A flat, mostly polar protein surface is an awkward thing to grip. The target here is the S/F1C fimbrial adhesin minor pilin SfaG/FocF from *Escherichia coli*, and the site in question offers strands that carry valine, leucine, glycine, histidine and threonine side by side, bordered by loops with charged and amide side chains. A binder must cover the small greasy patches without stranding the polar groups between them. The structures and binding effects below were all computed, by modelling each complex and scoring its interface; none was measured.

Target sequence: DINSRNFDVSLGSYDSRQFTAAGDTTPASVFHVGLTSCGSAVSAVKLTFTGTPDNKDVGLIQINSINGARGVGIQLLDKDKHELKINVPTTIALMPGTQTIAFYARLKATYLPVKAGNVDAVVNFVLDYQ

The binder was a 91-residue minibinder, and its starting sequence served as the first parent sequence.

Starting binder: GEKKVKAVLQFDDEKVLEISYELLKEEVEKAKKKFNVEASISYDKKEKKIVIEATFKSSGDEDKDDKRAHKIFTFLWKAMVSAEKKAKEML

In silico complex, binder last:
């Protein structure tokens, strides 16, 4: 079974002055993905967070720039706070019943100066049951 | 500050969506009492989604807040999956 879903992540407001170098990040905000086992023969799922890559760092989600923040992209992290690149599948073992998995999102500066703005983003993901 | 938990389930069938929404209103009230949080439920017939959001005041300890958020999400997700299953059985 293959499911595509979306998930809104709100990173709130931030002070652009906190970004003093490319690579600077905001604190991470947690979000969750819920899974349900699918049939007795399925033991794993591939999860891919999808999106338009940032122009400076293809692993980050591009922020819509019309009225939004500039100089930043959205970085996704796994439960251990290691980087998850967008558009790259991650394999997750399925357990019987329901599972919930924590992930994190934060802003990461890609160039200066960072322009202040609200950042609301849609994080899309695809589940491909193995 | 304020912490937020968001659970979303997309449905294939509008009748299943509508029944699930009615079932989940009670589960949201249970979650509010169980976790001492504010919470709301909404749905979008066009996108066939139910969205449940819960908010709570930060304890000042990020690890504690993260664990609380995870417990709330798990409750809501299990409720959504169960409601969908029950709604399908009622049809």
């Amino acid at each position: 079974d293959i499911n595509s879903r979306n998930f809104d992540v709100s990173l709130g407001s931030y002070d652009s002055r906190q970004f003093t170098a490319a690579g600077d990040t905001t604190p991470a905000s947690v979000f969750h993905v819920g899974l349900t086992s699918c049939g007795s023969a399925v033991s794993a799922v591939k999860l891919t967070f999808t999106g338009t890559p940032d122009n400076k760092d293809v692993g980050l989600i591009q922020i819509n720039s019309i009225n939004g923040a500039r100089g930043v992209g959205i970085q996704l992290l796994d439960k251990d706070k290691h980087e998850l690149k967008i558009n790259v599948p991650t394999t997750i073992a399925l357990m019987p019943g329901t599972q919930t998995i924590a992930f994190y999102a934060r802003l990461k500066a890609t160039y200066l100066p960072v322009k202040a703005g609200n950042v609301d983003a849609v994080v899309n993901f695809v589940l491909d049951y193995q | 500050g304020e912490k937020k938990v968001k659970a979303v389930l997309q449905f294939d069938d509008e009748k299943v969506l509508e029944i699930s929404y009615e079932l989940l209103k009670e589960e949201v009230e249970k979650a509010k009492k169980k976790f001492n949080v504010e919470a709301s439920i909404s749905y979008d017939k066009k996108e066939k989604k139910i969205v449940i959001e819960a908010t709570f005041k930060s304890s000042g300890d990020e690890d504690k807040d993260d664990k609380r958020a995870h417990k709330i999400f798990t409750f809501l997700w299990k409720a959504m999956v169960s409601a969908e299953k029950k709604a399908k059985e009622m049809l």

In the starting model, binder helix 2 lay over the target strands. Binder F73 packed on target H32, V33, G34 and T100, while W77 covered G34, T98 and T100 and hydrogen-bonded to the backbone of L35. Nearby, binder H70 and T74 both engaged T100, and D66 touched V30 and hydrogen-bonded to Y104. On the binder's strands, K6 formed a salt bridge with target D8, and K49 hydrogen-bonded to N6.

Trial 1 combined three changes: K to N at position 6, F to T at position 73 and W to H at position 77. Together they were predicted to weaken binding greatly, and the parent sequence was kept. The model no longer settled on a dependable arrangement, so the new contacts cannot be read. The parent had used K6 for a salt bridge to D8 and the two aromatic residues to cover the strands. Losing that charge and aromatic surface probably hurt, but the trial cannot divide the blame.

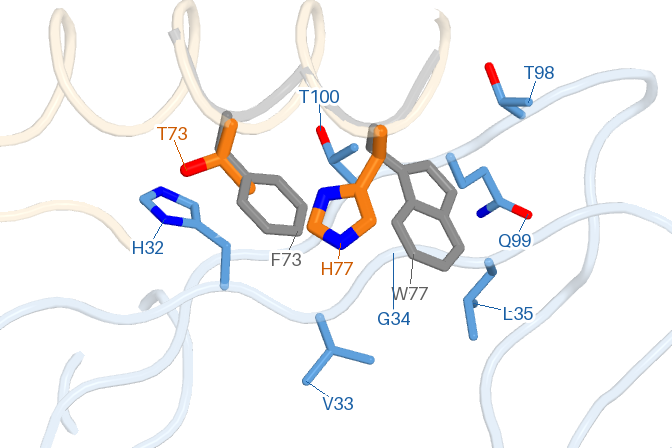
Close-up of W77H and F73T laid onto the earlier design's pose, with the old side chains in gray, the new ones in orange and target residues H32 to L35 and T98 to T100 in blue. In every panel, a dashed line is a polar contact in that particular model; a bond that most other predictions lack is treated as absent in the text.

Trial 2 made one change, D to S at position 66 on helix 2. Affinity was expected to stay about the same, so the parent sequence stood. D66 had packed on target V30 and hydrogen-bonded to Y104; the shorter S66 made only marginal contact with either. Binder H70 also lost its hydrogen bonds to T100, while W77 gained contact with L35 and V81 with T98. These gains and losses may have offset one another.

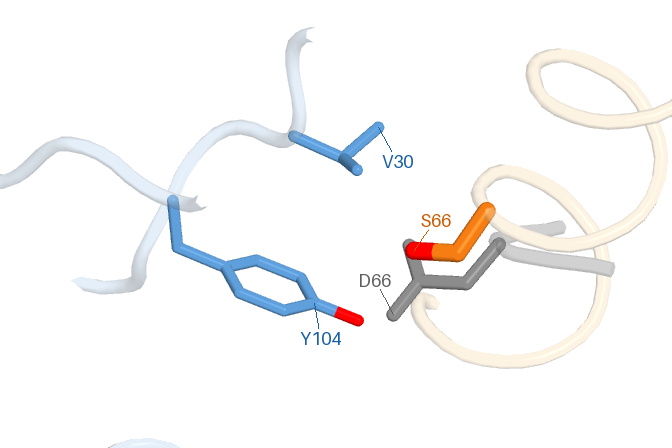
Close-up of D66S beside target residues V30 and Y104.

In trial 3 the change was K to R at position 49, on binder strand 3. Predicted binding was essentially unchanged, and the parent sequence was retained. R49 kept the hydrogen bond to target N6 that K49 had made. Both side chains are long and positively charged, which plausibly explains why one could stand in for the other.

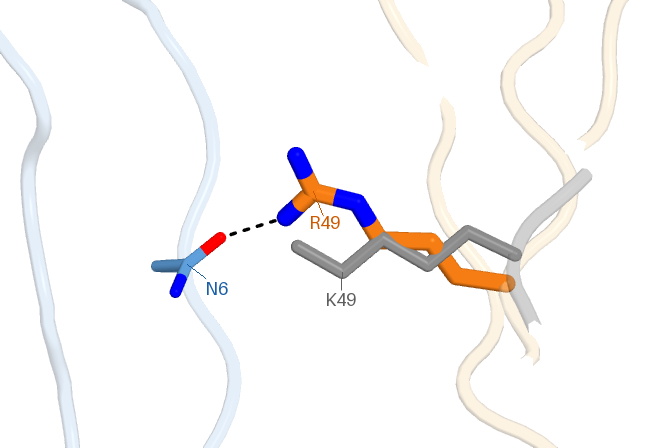
Close-up of K49R near target residue N6.

Trial 4 brought together K to R at position 6, D to A at position 66 and F to M at position 73. The set was predicted to reduce affinity severely, leaving the parent sequence in place. R6 preserved the positive charge opposite target D8, and M73 was still hydrophobic, yet no trustworthy interface emerged. Methionine lacks the flat ring that F73 had laid against H32, V33, G34 and T100, which may have mattered. A66, for its part, could not replace the hydrogen bond from D66 to Y104, and the three effects remain entangled.

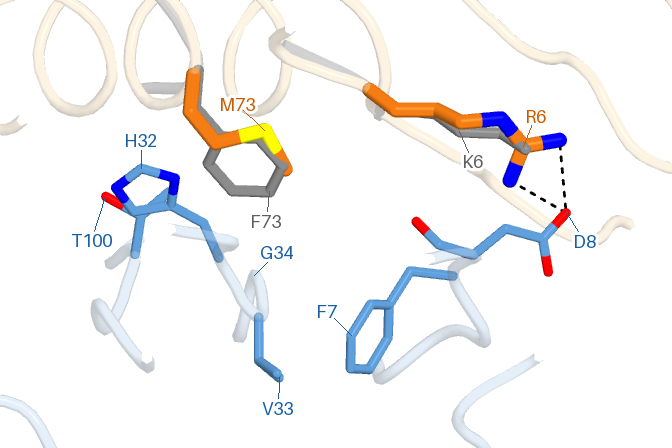
Close-up of F73M and K6R with target residues F7, D8, H32, V33, G34 and T100.

Trial 5 tested L to I at position 9, D to E at position 66 and F to R at position 73. A large loss of binding was predicted, and the parent sequence went forward again. L9, on strand 1, had made only slight contact with target R5, and E66 kept the negative charge of D66. The most drastic chemical switch was at position 73, where a charged side chain replaced an aromatic one over V33 and G34. That is a reasonable suspect, not an isolated cause, because the model gave no reliable pose to inspect.

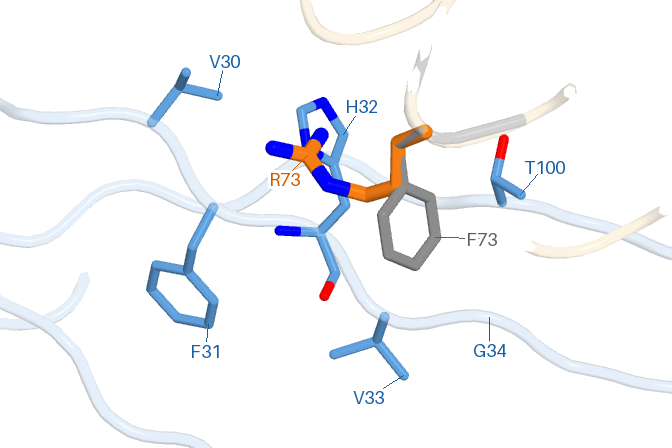
Close-up of F73R laid onto the earlier design's pose, with target residues V30 to G34 and T100.

Trial 6 changed T to Q at position 74, on helix 2. This single change was predicted to strengthen binding, and the sequence carrying Q74 became the new parent sequence. T74 had both packed on target T100 and hydrogen-bonded to it; Q74 kept only the packing. H70 lost its hydrogen bonds to T100, and W77 gave up T100 while gaining L35. V81 also reached T98, but those last two gains had appeared in trials 2 and 3 without any predicted benefit. Glutamine's greater length may have suited the spot, though the contacts do not really account for the improvement.

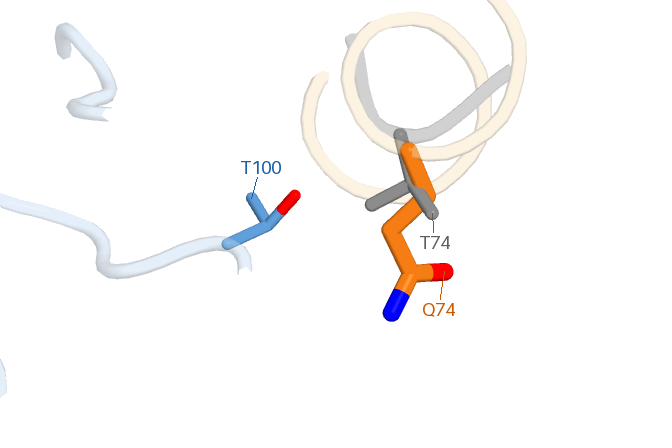
Close-up of T74Q next to target residue T100.

Trial 7 introduced L to F at position 9, Q to N at position 74 and W to F at position 77. As a group, these changes were expected to weaken binding, so the parent sequence with Q74 was kept. N74 regained a hydrogen bond to target T100, and H70 recovered its own. F77 touched G34, L35, T36, T98 and T100, but it could not reproduce the hydrogen bond from W77 to the backbone of L35. Its smaller ring may also have filled the site less well, although F9 and N74 could have contributed.

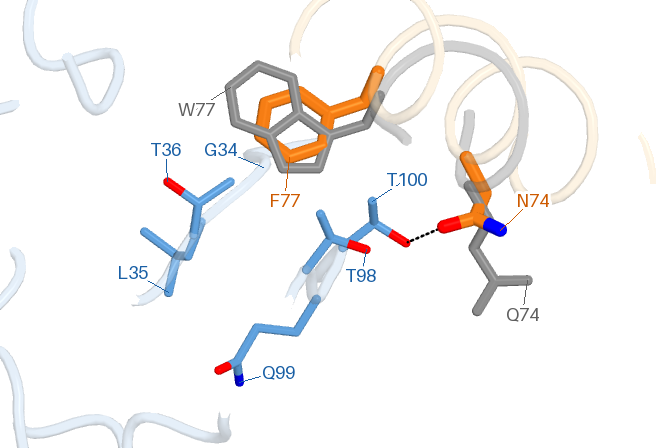
Close-up of W77F and Q74N with target residues G34 to T36 and T98 to T100.

Trial 8 joined Q to R at position 10, H to E at position 70 and W to Y at position 77. Binding was predicted to be far weaker, and the parent sequence did not change. The binder shifted on the target and made several new polar contacts: R10 and K49 formed salt bridges with D8, E84 formed one with R5, and Y77 hydrogen-bonded to T36. In exchange, E70 lost contact with T100, K49 let go of N6, and V81 left T98. Why the total came out so poor is not clear from these contacts, but it shows that added salt bridges do not guarantee a better predicted interface.

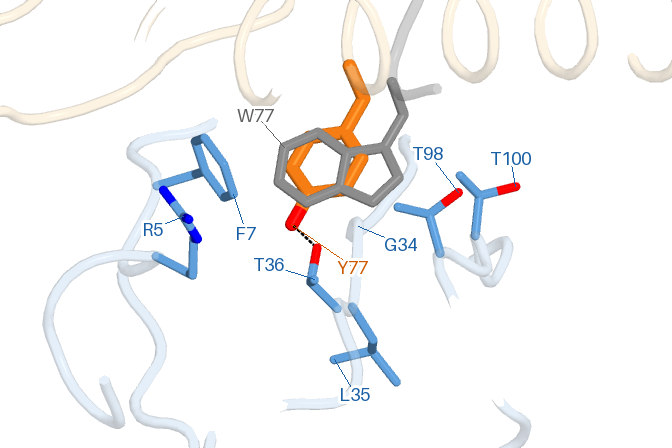
Close-up of W77Y with target residues R5, F7, G34, L35, T36, T98 and T100.

Trial 9 combined F to E at position 73, K to I at position 78 and V to F at position 81, all on helix 2. The prediction was a steep drop in affinity, and the parent sequence remained. F73 had covered H32, V33, G34 and T100, V81 had packed on T36 and T98, and K78 had made only slight contact with T98. Placing a negative charge where the phenylalanine ring had sat is a likely problem. Still, the pose was unreliable and the changes were not separated.

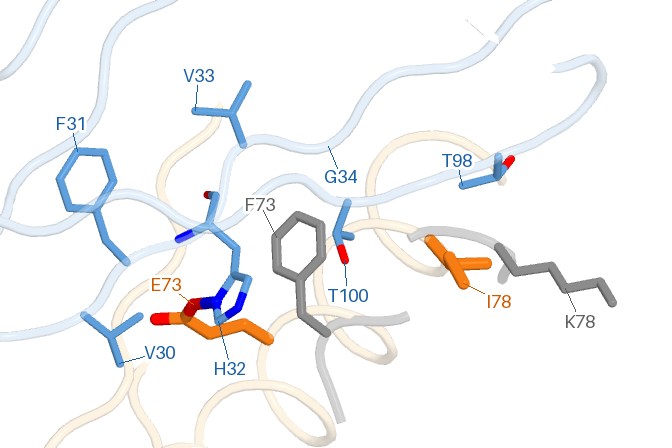
Close-up of F73E and K78I with target residues V30 to G34, T98 and T100.

Trial 10 made only the change D to N at position 66. It was predicted to weaken binding greatly, and the parent sequence was carried on unchanged. The two side chains are nearly the same size, but asparagine has no charge. N66 packed on target V30 and lost the hydrogen bond that D66 had made to Y104. That loss alone is a thin explanation, since S66 in trial 2 had also largely given up Y104 with little predicted cost, albeit in the earlier parent sequence.

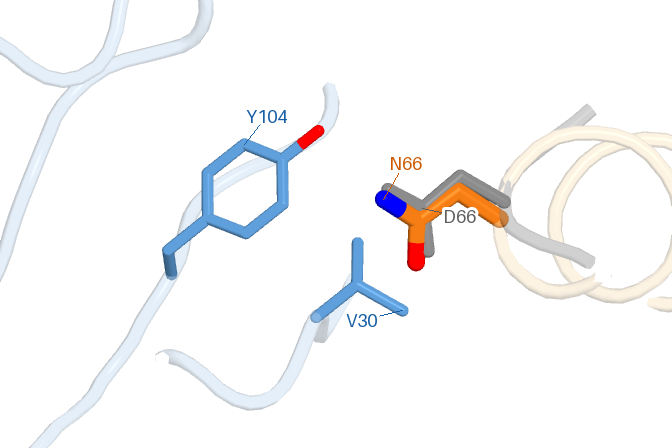
Close-up of D66N with target residues V30 and Y104.

Trial 11 paired L to F at position 9 with F to A at position 73 and W to Y at position 77. Affinity was expected to fall sharply, and the parent sequence was not replaced. Alanine removed nearly all of the side chain that had covered H32, V33, G34 and T100, and tyrosine is smaller than the tryptophan that had packed on G34, L35 and T98. Lost aromatic surface is a sensible inference, but no dependable pose was available to test it.

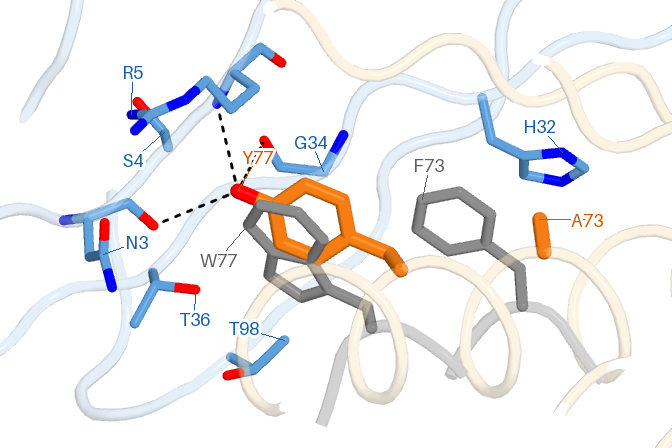
Close-up of W77Y and F73A with target residues N3, S4, R5, H32, G34, T36 and T98.

Trial 12 changed D to W at position 66, A to E at position 69 and K to M at position 78. The combination was predicted to impair binding badly, so the parent sequence held its place. D66 had hydrogen-bonded to target Y104, whereas A69 and K78 had sat at the margins, near V30 and H32 and near T98. A bulky tryptophan and a new negative charge may both have disturbed the helix's fit, but the model produced no reliable contacts to tell them apart.

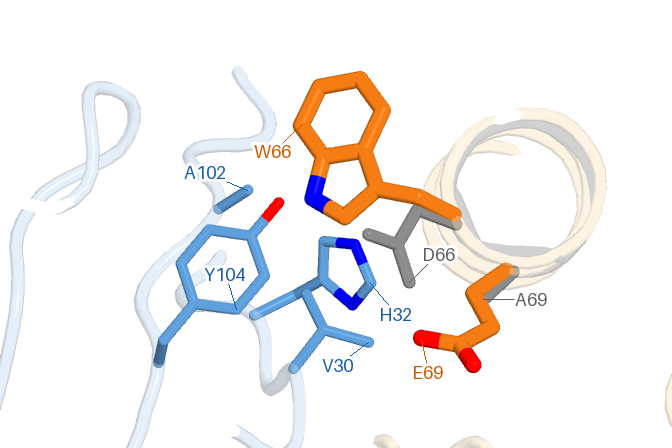
Close-up of D66W and A69E laid onto the earlier design's pose, with target residues V30, H32, A102 and Y104.

In trial 13, A to M at position 69 was the only change. It was predicted to leave binding about the same, and the parent sequence was kept. A69 had barely met target V30 and H32, while the longer, hydrophobic M69 packed on V30. The extra contact was chemically sensible, yet it brought no clear predicted gain.

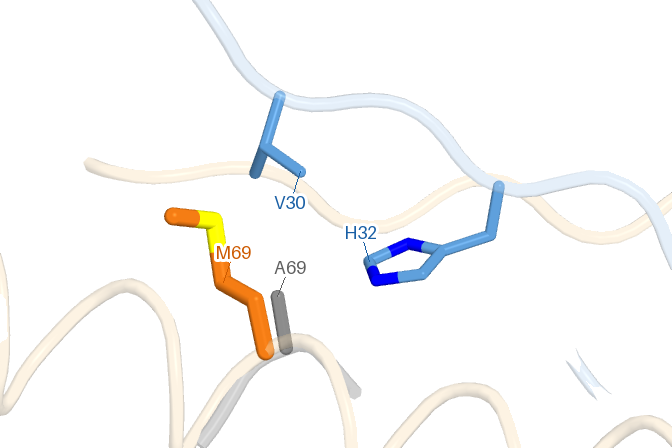
Close-up of A69M with target residues V30 and H32.

Trial 14 placed Y at position 66 in place of D, with nothing else altered. A large reduction in affinity was predicted, and the parent sequence continued. D66 had hydrogen-bonded to Y104, and no trustworthy pose replaced that arrangement. Tyrosine is much bulkier than aspartate, so crowding is a plausible cause.

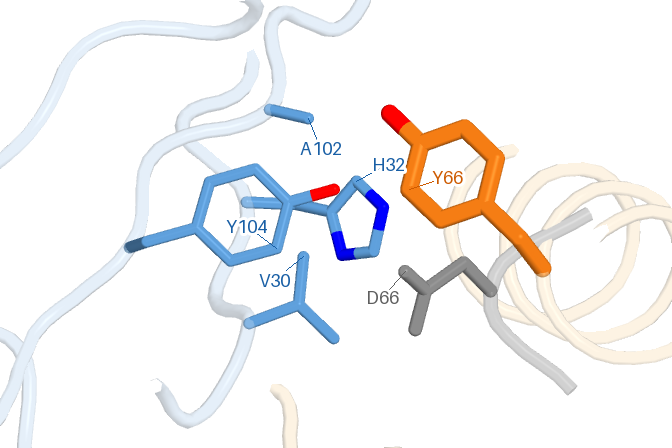
Close-up of D66Y with target residues V30, H32, A102 and Y104.

Trial 15 united E to D at position 53, D to N at position 66 and H to T at position 70. The trio was predicted to enhance affinity, and it became the new parent sequence, still carrying Q74. The binder shifted, and N66 now hydrogen-bonded to the backbone of target A28 and V30 while packing on S29 and V30. T70 kept its packing on H32 and added a hydrogen bond to it, and binder E62 came into contact with P27, A28 and S29. Q74 lost T100 and W77 lost T98. The smaller threonine may have helped the helix to settle in this new position, but the trial did not test that separately. D53 had no steady target contact, as with E53 before it.

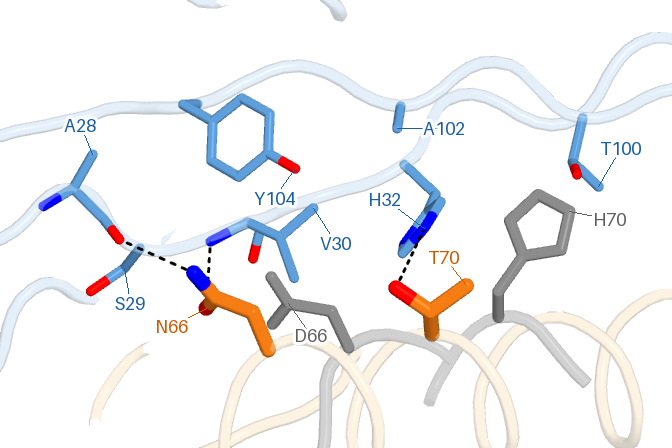
Close-up of D66N and H70T with target residues A28, S29, V30, H32, T100, A102 and Y104.

Trial 16 tried D to V at position 12, N to W at position 66 and V to A at position 81. Binding was predicted to suffer heavily, and the parent sequence stayed. V12 removed a negative charge lying close to target D1, a change that might have been expected to ease repulsion. W66, however, replaced the compact amide that had bonded to the backbone of A28 and V30. Its bulk is a likely liability, though the pose was unreliable and the changes came together.

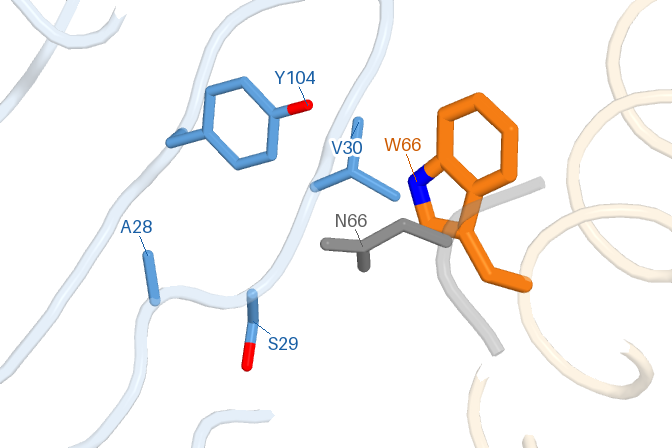
Close-up of N66W with target residues A28, S29, V30 and Y104.

Trial 17 consisted of E to R at position 62, D to P at position 63 and A to I at position 69. Together they were expected to reduce affinity, and the parent sequence was retained. R62 kept its packing on target P27 and its hydrogen bond to S29 but lost A28, while I69 gained packing on V30. Neither D63 nor P63 had a steady target contact. Proline fits poorly within most helices, so strain in the binder is one possible reason.

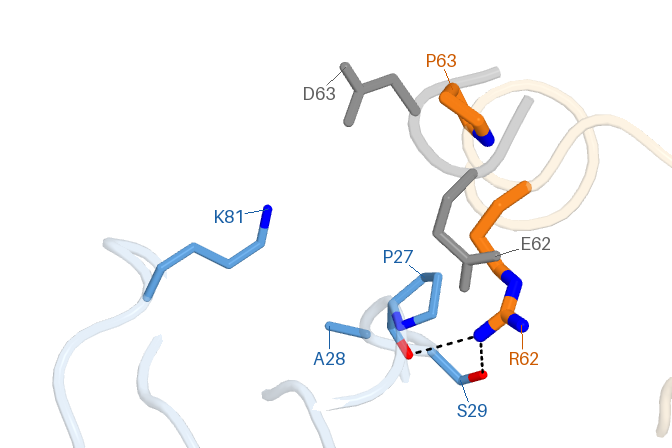
Close-up of E62R and D63P with target residues P27, A28, S29 and K81.

Trial 18 changed K to F at position 49. Alone, it was predicted to weaken binding, and the parent sequence was left as it was. K49 had hydrogen-bonded to the backbone of target N6, and F49 found no steady partner. Phenylalanine's side chain cannot form such a hydrogen bond, which likely explains at least part of the loss.

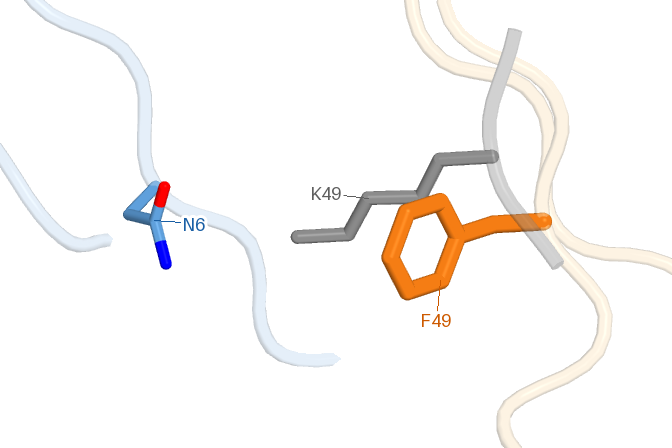
Close-up of K49F near target residue N6.

The best design overall was therefore the parent sequence from trial 15, which differed from the start by D53, N66, T70 and Q74. Its binding was predicted to be much stronger than that of the starting sequence, with a confidently modelled interface.

Final binder: GEKKVKAVLQFDDEKVLEISYELLKEEVEKAKKKFNVEASISYDKKEKKIVIDATFKSSGDEDKDNKRATKIFQFLWKAMVSAEKKAKEML

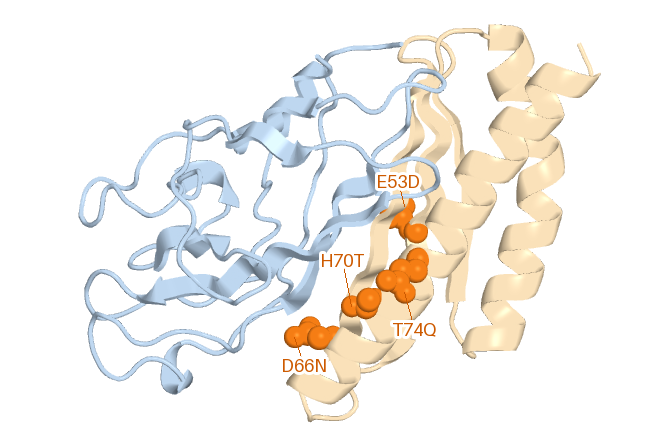
The whole final complex, with the target in pale blue, the binder in pale orange and the side chains that differ from the start as orange spheres.

What this target appears to want is a helix that sets aromatic surface over its strands and places compact polar groups beside them. In the final model, binder F73 covered H32, G34 and T100, and W77 covered G34, L35, T36 and T100. The predictions favor keeping both: every set that replaced either one was predicted to bind less well. Neither was ever changed alone, so the evidence is consistent but not clean.

Position 66 depends on its surroundings. N66 was predicted to be harmful alone but was part of the improved trio, where it reached the backbone of A28 and V30. The predictions therefore favor a small polar side chain there, judged together with its neighbors, and argue against tyrosine; tryptophan also fared badly, though only in company. At position 70, threonine suited H32 within that same trio, while glutamate appeared only in a much weaker set. Glutamine at position 74 has the clearest individual support, even though its contacts leave the benefit unexplained.

Toward the loops, position 49 favors a long, positively charged side chain that can hydrogen-bond to N6: arginine matched lysine, and phenylalanine was predicted to do worse. K6 opposite D8 makes good electrostatic sense, but its replacements were tested only in mixed sets. E62 met P27, A28 and S29 in the final model and is reasonable to keep, with the same caution. Position 69 tolerated methionine, so extra contact with V30 seems allowed but not clearly useful. D12 still sits near the target's D1, and whether relieving that like-charge contact would help remains open, because it was never tested alone.

The broader lesson is to judge a side chain by its fit as well as its contact list. Here, new salt bridges accompanied a large predicted loss, and a change that gave up hydrogen bonds was predicted to help. Whether any of these designs truly binds remains unknown.